A minibinder against a RiboL-PSP-HEPN domain protein

The surface covered by the binder was a mostly helical patch on a RiboL-PSP-HEPN domain-containing protein from Pseudomonadota, where nonpolar side chains lay among charged ones. All structures and effects on binding were predicted by computer, and none was measured.

Target sequence: MNPLPPGSPLGTFATGGMPQQYVHDTTANIYKNTPLALLGPKWDQLLAEARSLSSAGQHAIAIIIAAAAGEWATEFVLERLMDAVKDHSKSVRDLIDMSERLLVTWSFEGDRVREAFHDLTGEHPDRQSWWGDWMWSRRQRHDIAHRGVLTANATAANKCIDVAALHIAYLTEVLKKRAP

Starting binder, 65 residues: MRLEPILRFLFRFMDPEMQEFFESYEEEFRRALNSGADEQEILRLLDRFHDDYREYRRRRRRRRR

The predicted pose of the binder on its target:
Amino acid sequence: MNPLPPGSPLGTFATGGMPQQYVHDTTANIYKNTPLALLGPKWDQLLAEARSLSSAGQHAIAIIIAAAAGEWATEFVLERLMDAVKDHSKSVRDLIDMSERLLVTWSFEGDRVREAFHDLTGEHPDRQSWWGDWMWSRRQRHDIAHRGVLTANATAANKCIDVAALHIAYLTEVLKKRAP
Amino acid sequence: MRLEPILRFLFRFMDPEMQEFFESYEEEFRRALNSGADEQEILRLLDRFHDDYREYRRRRRRRRR
Repeated sequence: MNPLPPGSPLGTFATGGMPQQYVHDTTANIYKNTPLALLGPKWDQLLAEARSLSSAGQHAIAIIIAAAAGEWATEFVLERLMDAVKDHSKSVRDLIDMSERLLVTWSFEGDRVREAFHDLTGEHPDRQSWWGDWMWSRRQRHDIAHRGVLTANATAANKCIDVAALHIAYLTEVLKKRAP
Repeated sequence: MRLEPILRFLFRFMDPEMQEFFESYEEEFRRALNSGADEQEILRLLDRFHDDYREYRRRRRRRRR
């Protein structure tokens, strides 16, 4: 997988191309070896760009970018937890590597992933006070991406951005607790 | 990371082929956990399961034509 470009993913949106989930595709090689401190600025940059877009009246795009920032942070944290699990022993690493299901999808939308997250961390992301708003924000993003709904308002965009920031802060804190 | 949370994670996320193969080992793991076996004993069971599953996969791949 190629590294993320130094510029914003929004550049590809501005050129009229549909993003390929490029953020997700580039994580395999670069983010595995990159400390959290070096990657944290990237989702902060995405959030800052989302706020700028919302201020400029581009609310639908701001919602998409805010959701992408949160999804990126989720994937990063889950991958770091998986690395820690794989580092336990050769047998654990090899069994995980032989299981195709464990390498397919990392998201909190599925009960299985959230239960695994709870097993490994003791945390319940779906019990956080902001969780309902986060799920609502993902629905806004889904409607824009799949139904071509390009109308959104500043209130909705700002709510999506604010909850993405809460989601990311939560994930960052969870990861920090596991690093002594 | 402690082994017990990792085992719960592995058992939850096994793909169907690994799950089917694991069924014959489930009683041994359950018995060891219930009897208070230490982490070294549990790790030995996991190593055995791993070795046996690797051999099973090797035989199955040879016949998948």

The binder's first helix lay along target V85, V92, I96 and A116, while its second and third met target L95 and M98. Each mutant was compared with the parent sequence, meaning the best binder so far, which stayed in place unless a mutant surpassed it.

The first mutant, M1F/D15T, changed two loop residues: M1, which touched target V85, and D15, which lay against target R101. Predicted binding was weaker. No reliable bound structure emerged, so the contacts offered no explanation.

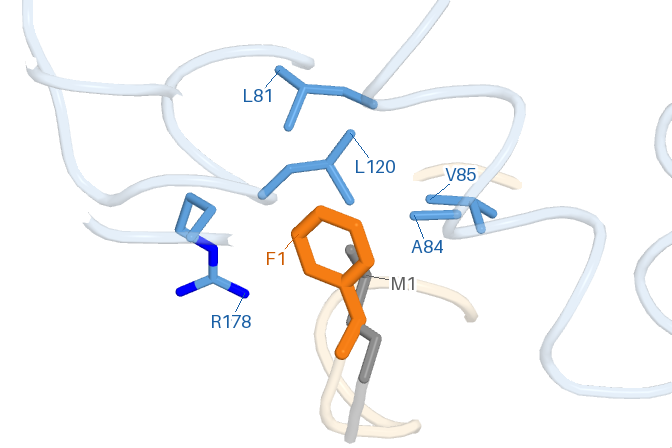
M1F near target A84, V85 and L120, with the old side chain gray, the new one orange and target residues blue. Dashes in these pictures mark polar contacts in a single prediction; a bond that most other predictions lack is treated as absent in the text.

In F9H/D15E/R57K, F9 had nestled among target M82, I96, L102, A116 and L120, D15 had met target R101, and R57 had grazed target M98. This mutant was predicted to bind worse. Its placement was uncertain, but polar histidine plausibly suited the greasy pocket less than phenylalanine did.

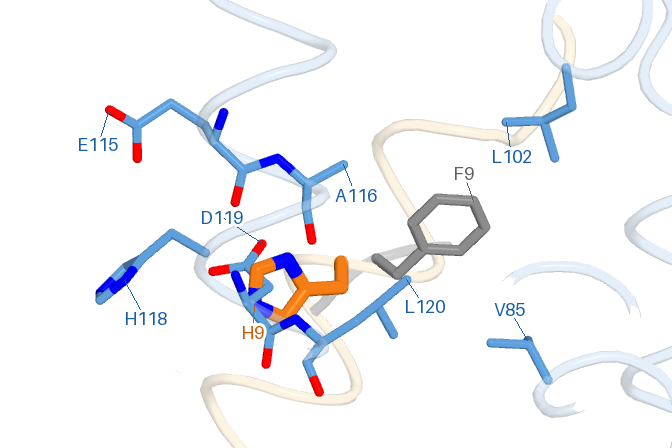
F9H, overlaid on the parent's pose, near target L102, A116 and L120.

D15Y/R57I again altered the residues facing target R101 and M98. It was expected to be a weaker binder. With no dependable model of the complex, the cause remained open.

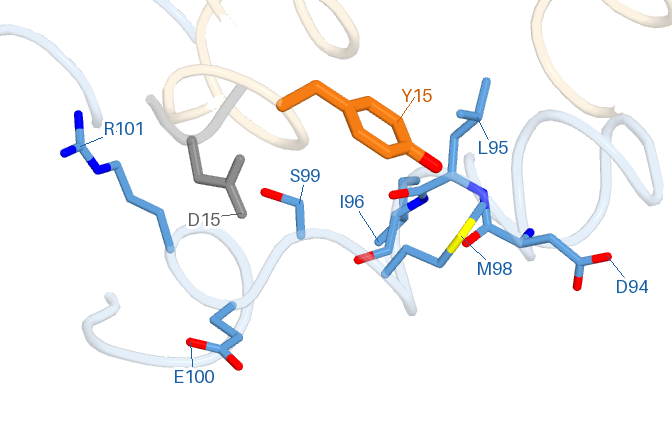
D15Y, overlaid on the parent's pose, near target S99, E100 and R101.

M1F/F13I/D15T revisited the loop residues beside target V85 and R101 and also replaced F13, which rested on target R112 and A116. Predicted binding was stronger, and this became the parent sequence. F1 covered target A84, V85 and L120, and T15 met target S99 and E100. I13 lay against target I96, S99 and L102, with a backbone-to-backbone hydrogen bond to target E100. Binder R12, already paired with target D119, added a salt bridge to target E115. Since M1F/D15T had lost ground, F13I made the difference in this background, perhaps because a smaller side chain let the helix settle.

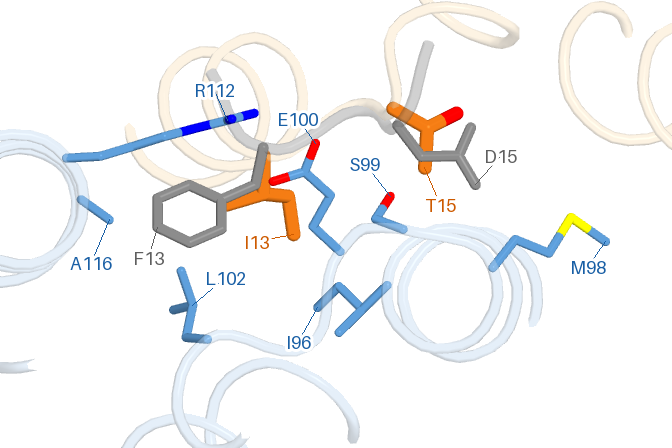
F13I and D15T near target I96, S99, E100 and L102.

Neither residue replaced in D38S/R57M had steady contact with the target. The mutant was predicted to bind far better, and both mutations were carried forward. The new side chains also stayed clear, and binder F9 lost touch with target L102, so the contacts did not explain the gain.

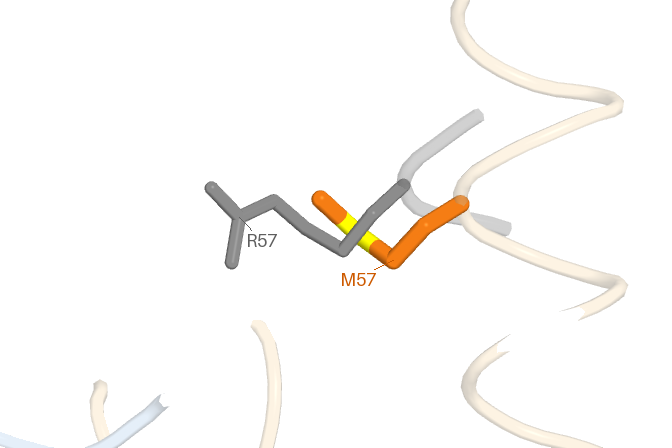
R57M, with no target residue close enough to be drawn.

F1Y/P5Q/I6K came next. F1 had covered target A84, V85, L120 and R178, P5 had brushed target D119 and L120, and I6 had sat against target V85, H88 and V92. Predicted binding was much weaker. No trustworthy pose was found, though placing a charged lysine against valines was a likely cost.

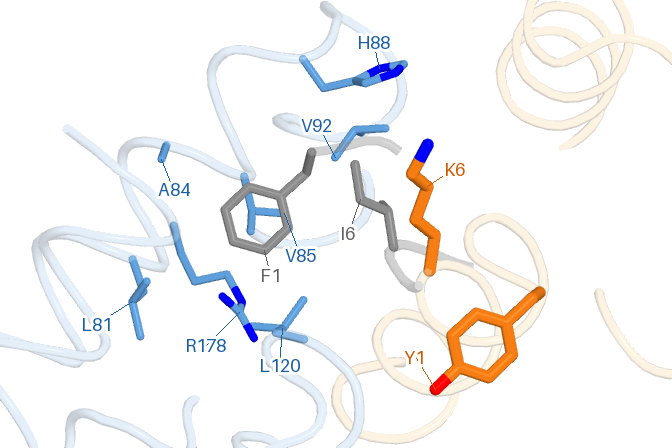
I6K and F1Y, overlaid on the parent's pose, near target V85, H88, V92 and L120.

P5L/L10M exchanged the proline skimming target D119 and L120 and the leucine resting on target L95 and I96. This was expected to be a much weaker binder. L5 still only skimmed the surface, while M10 kept the leucine's partners and added target V92. Binder H50 lost its hydrogen bond to target D94, but the contacts hardly accounted for so large a drop.

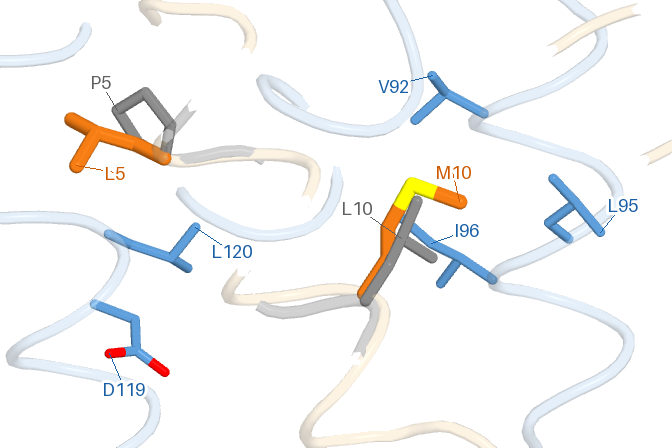
L10M and P5L near target V92, L95, I96 and L120.

F1Y/R8Q/R12S changed the phenylalanine over target V85 and L120, along with two arginines. R8 had leaned on target D119, and R12 had formed salt bridges with target E115 and D119. The mutant was predicted to bind far worse. It could not be placed reliably; removing positive charge opposite an acidic patch may have contributed.

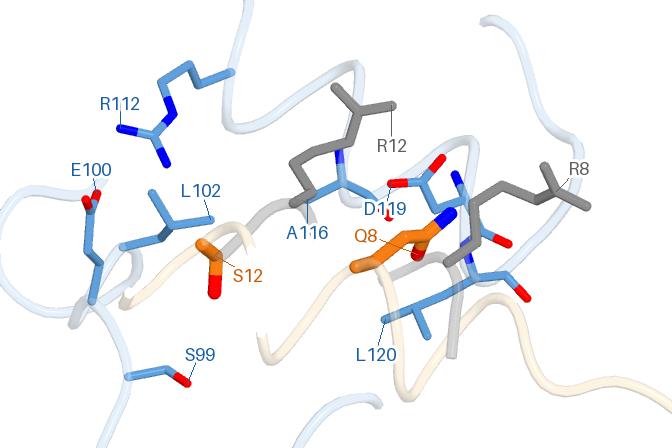
R12S and R8Q, overlaid on the parent's pose, near target R112, A116 and D119.

In L3G/Y53H, the outgoing leucine had touched target H88, and the tyrosine target M98. Predicted binding was far weaker. G3 made no lasting contact, H53 scarcely reached the methionine, and binder F1 came away from target A84, V85 and L120. Flexible glycine may have loosened the N-terminus, although both mutations reduced packing.

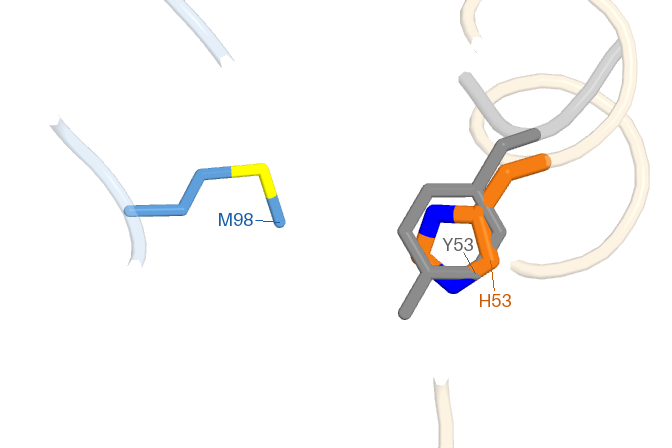
Y53H beside target M98.

P5G/M18Q replaced the proline near target D119 and L120 and the second-helix methionine that lay on target L95 and M98. It was expected to be a far weaker binder. G5 stayed marginal, Q18 only grazed target E100, and the backbone bond from binder I13 to that residue disappeared. Lost nonpolar cover was a plausible cause.

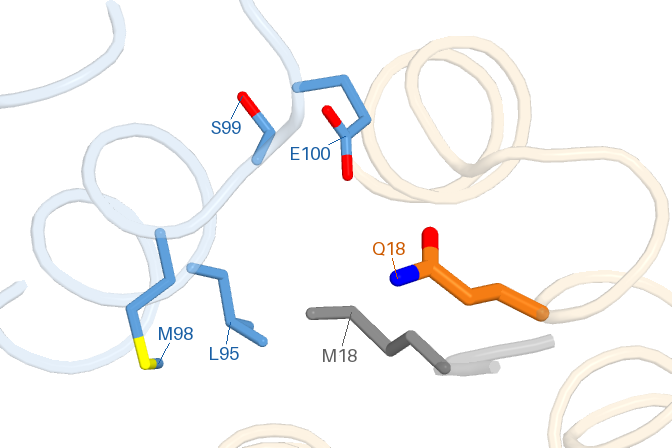
M18Q near target L95, M98, S99 and E100.

L10F/R12Q altered the leucine on target L95 and I96 and the arginine paired with target E115 and D119. Predicted binding was much weaker, and no convincing complex formed. The ring may have been too bulky, and neutral glutamine could not make salt bridges.

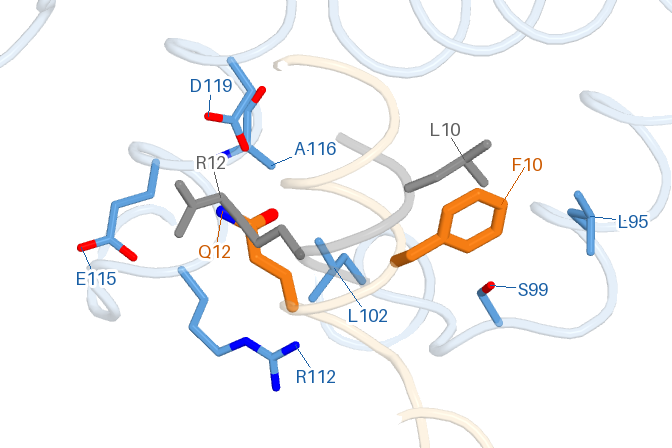
R12Q and L10F, overlaid on the parent's pose, near target L95, E115 and D119.

R8N/R12Q swapped both arginines facing target D119 for amides. This mutant was predicted to bind far worse. Again the pose was uncertain, but the result fitted a need for positive charge there.

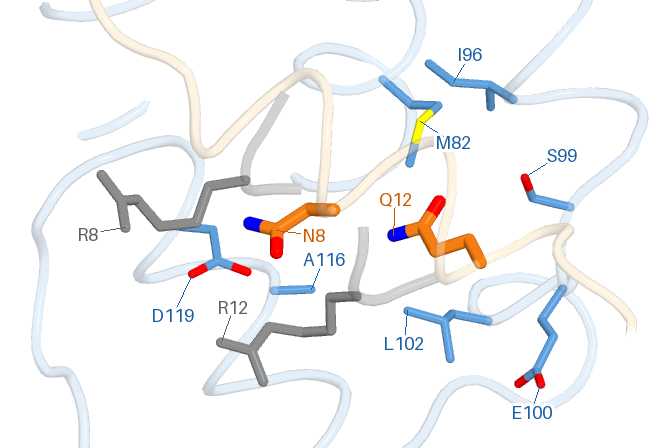
R12Q and R8N, overlaid on the parent's pose, near target A116 and D119.

L43Q/M57R changed a leucine that just reached target H88 and S89, and returned position 57, then out of contact, to arginine. It was expected to be a stronger binder and became the parent sequence. Q43 hydrogen-bonded to target S89 and R57 brushed target M98, while binder H50 lost its bond to target S91. An amide probably suited this polar rim, though neither mutation was tested alone.

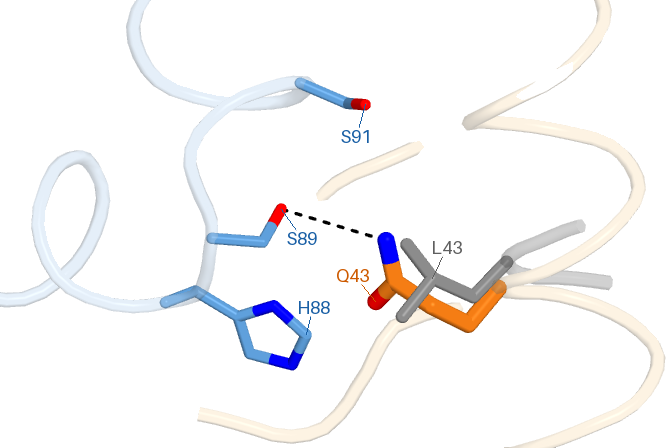
L43Q near target H88, S89 and S91.

P5G/M18Q was then tried on this parent, where P5 rested on target L120 and M18 on target L95 and M98. Predicted binding was weaker. G5 made only glancing contact, Q18 had no steady partner, and the salt bridge from binder R54 to target D94 vanished. Both mutations removed packing, so either could have mattered.

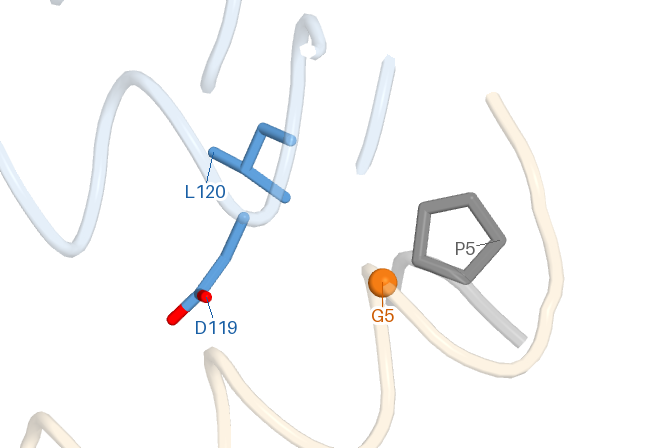
P5G near target D119 and L120.

M18Q/Q40E combined replacement of the same methionine with a change at Q40, which had no regular target contact. The mutant was predicted to bind much worse. E40 stayed clear, Q18 hydrogen-bonded to the backbone of target M98, and binder R54 again lost its salt bridge. The new bond apparently could not replace nonpolar packing.

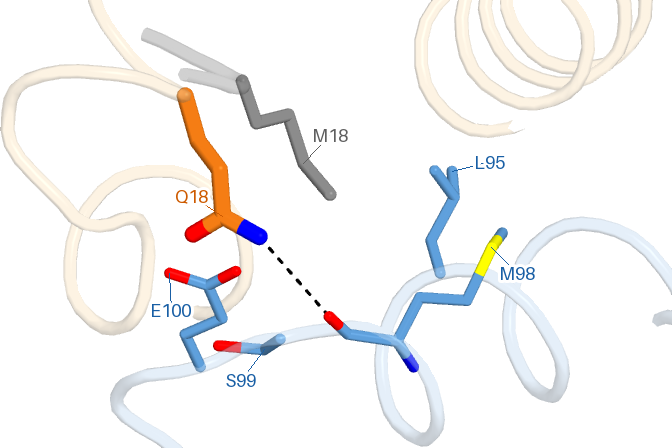
M18Q near target L95, M98, S99 and E100.

In M18Q/S24P, the methionine on target L95 and M98 was changed along with S24, which lay away from the interface. Predicted binding was weaker. Q18 hydrogen-bonded to target S99 but left the nonpolar patch. P24 made no steady contact, though proline could also have strained the second helix.

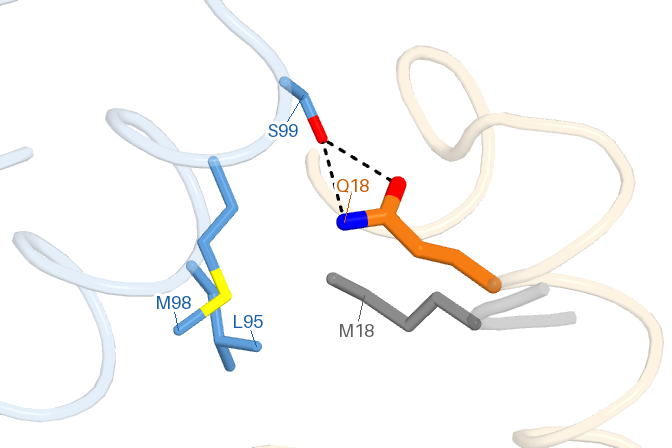
M18Q near target L95, M98 and S99.

M18Q/Y53F altered two residues that both pressed on target M98. It was expected to be a much weaker binder. F53 kept that contact, Q18 again bonded to target S99, and the salt bridge of binder R54 was lost. Every mutant carrying M18Q had fallen behind, which implicated the loss of methionine, although that mutation never came alone.

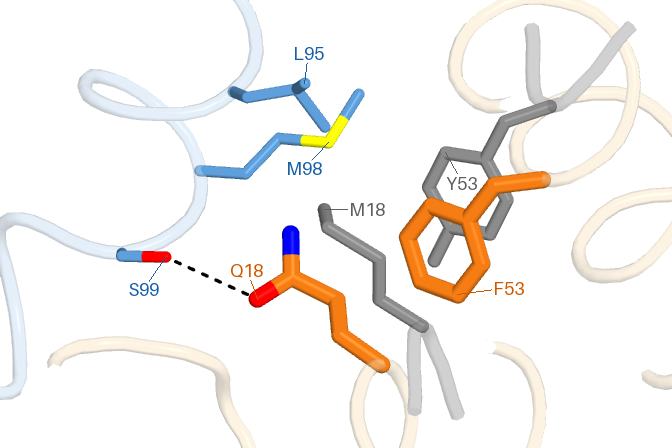
M18Q and Y53F near target L95, M98 and S99.

L10K/R57I replaced the leucine on target L95 and I96 and the arginine grazing target M98. Predicted binding was far weaker, with no reliable pose. Burying lysine against nonpolar side chains would probably have been costly, though R57I was not ruled out.

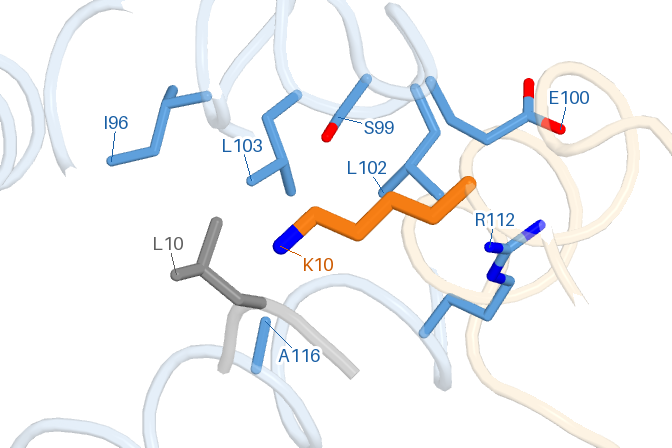
L10K, overlaid on the parent's pose, near target I96, L102 and L103.

The best design overall was therefore the parent sequence reached with L43Q/M57R, which differed from the start by M1F/F13I/D15T/D38S/L43Q. It was predicted to bind far better than the starting design, with a confidently modelled interface.

Final binder: FRLEPILRFLFRIMTPEMQEFFESYEEEFRRALNSGASEQEIQRLLDRFHDDYREYRRRRRRRRR

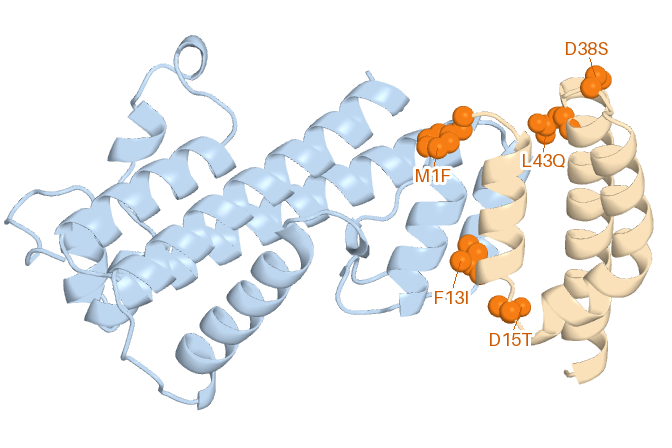
The final complex, with the target pale blue, the binder pale orange and side chains that differ from the start as orange spheres.

Taken together, the predictions favored a nonpolar face on the first helix and the residues leading into it: phenylalanine at 1 over target V85 and L120, leucine at 3 on target H88, isoleucine at 6 on target V92, phenylalanine at 9 between target M82 and L120, and leucine at 10 on target L95 and I96. The clearest single preference was isoleucine over phenylalanine at 13, in the presence of F1 and T15. Binder M18, L46, F49 and Y53 completed the cover over target L95 and M98.

Around that core, the predictions favored complementary polar groups: arginines at 8 and 12 facing target D119 and E115, Q43 and D47 hydrogen-bonding to target S89 and S91, and H50 and R54 engaging target D94. With the caution that mutations always came in groups, they argued against polar or charged residues at 6, 9, 10 and 18, other large nonpolar side chains at 10, glycine at 3 or 5, and removing the positive charge opposite the target's acidic patch.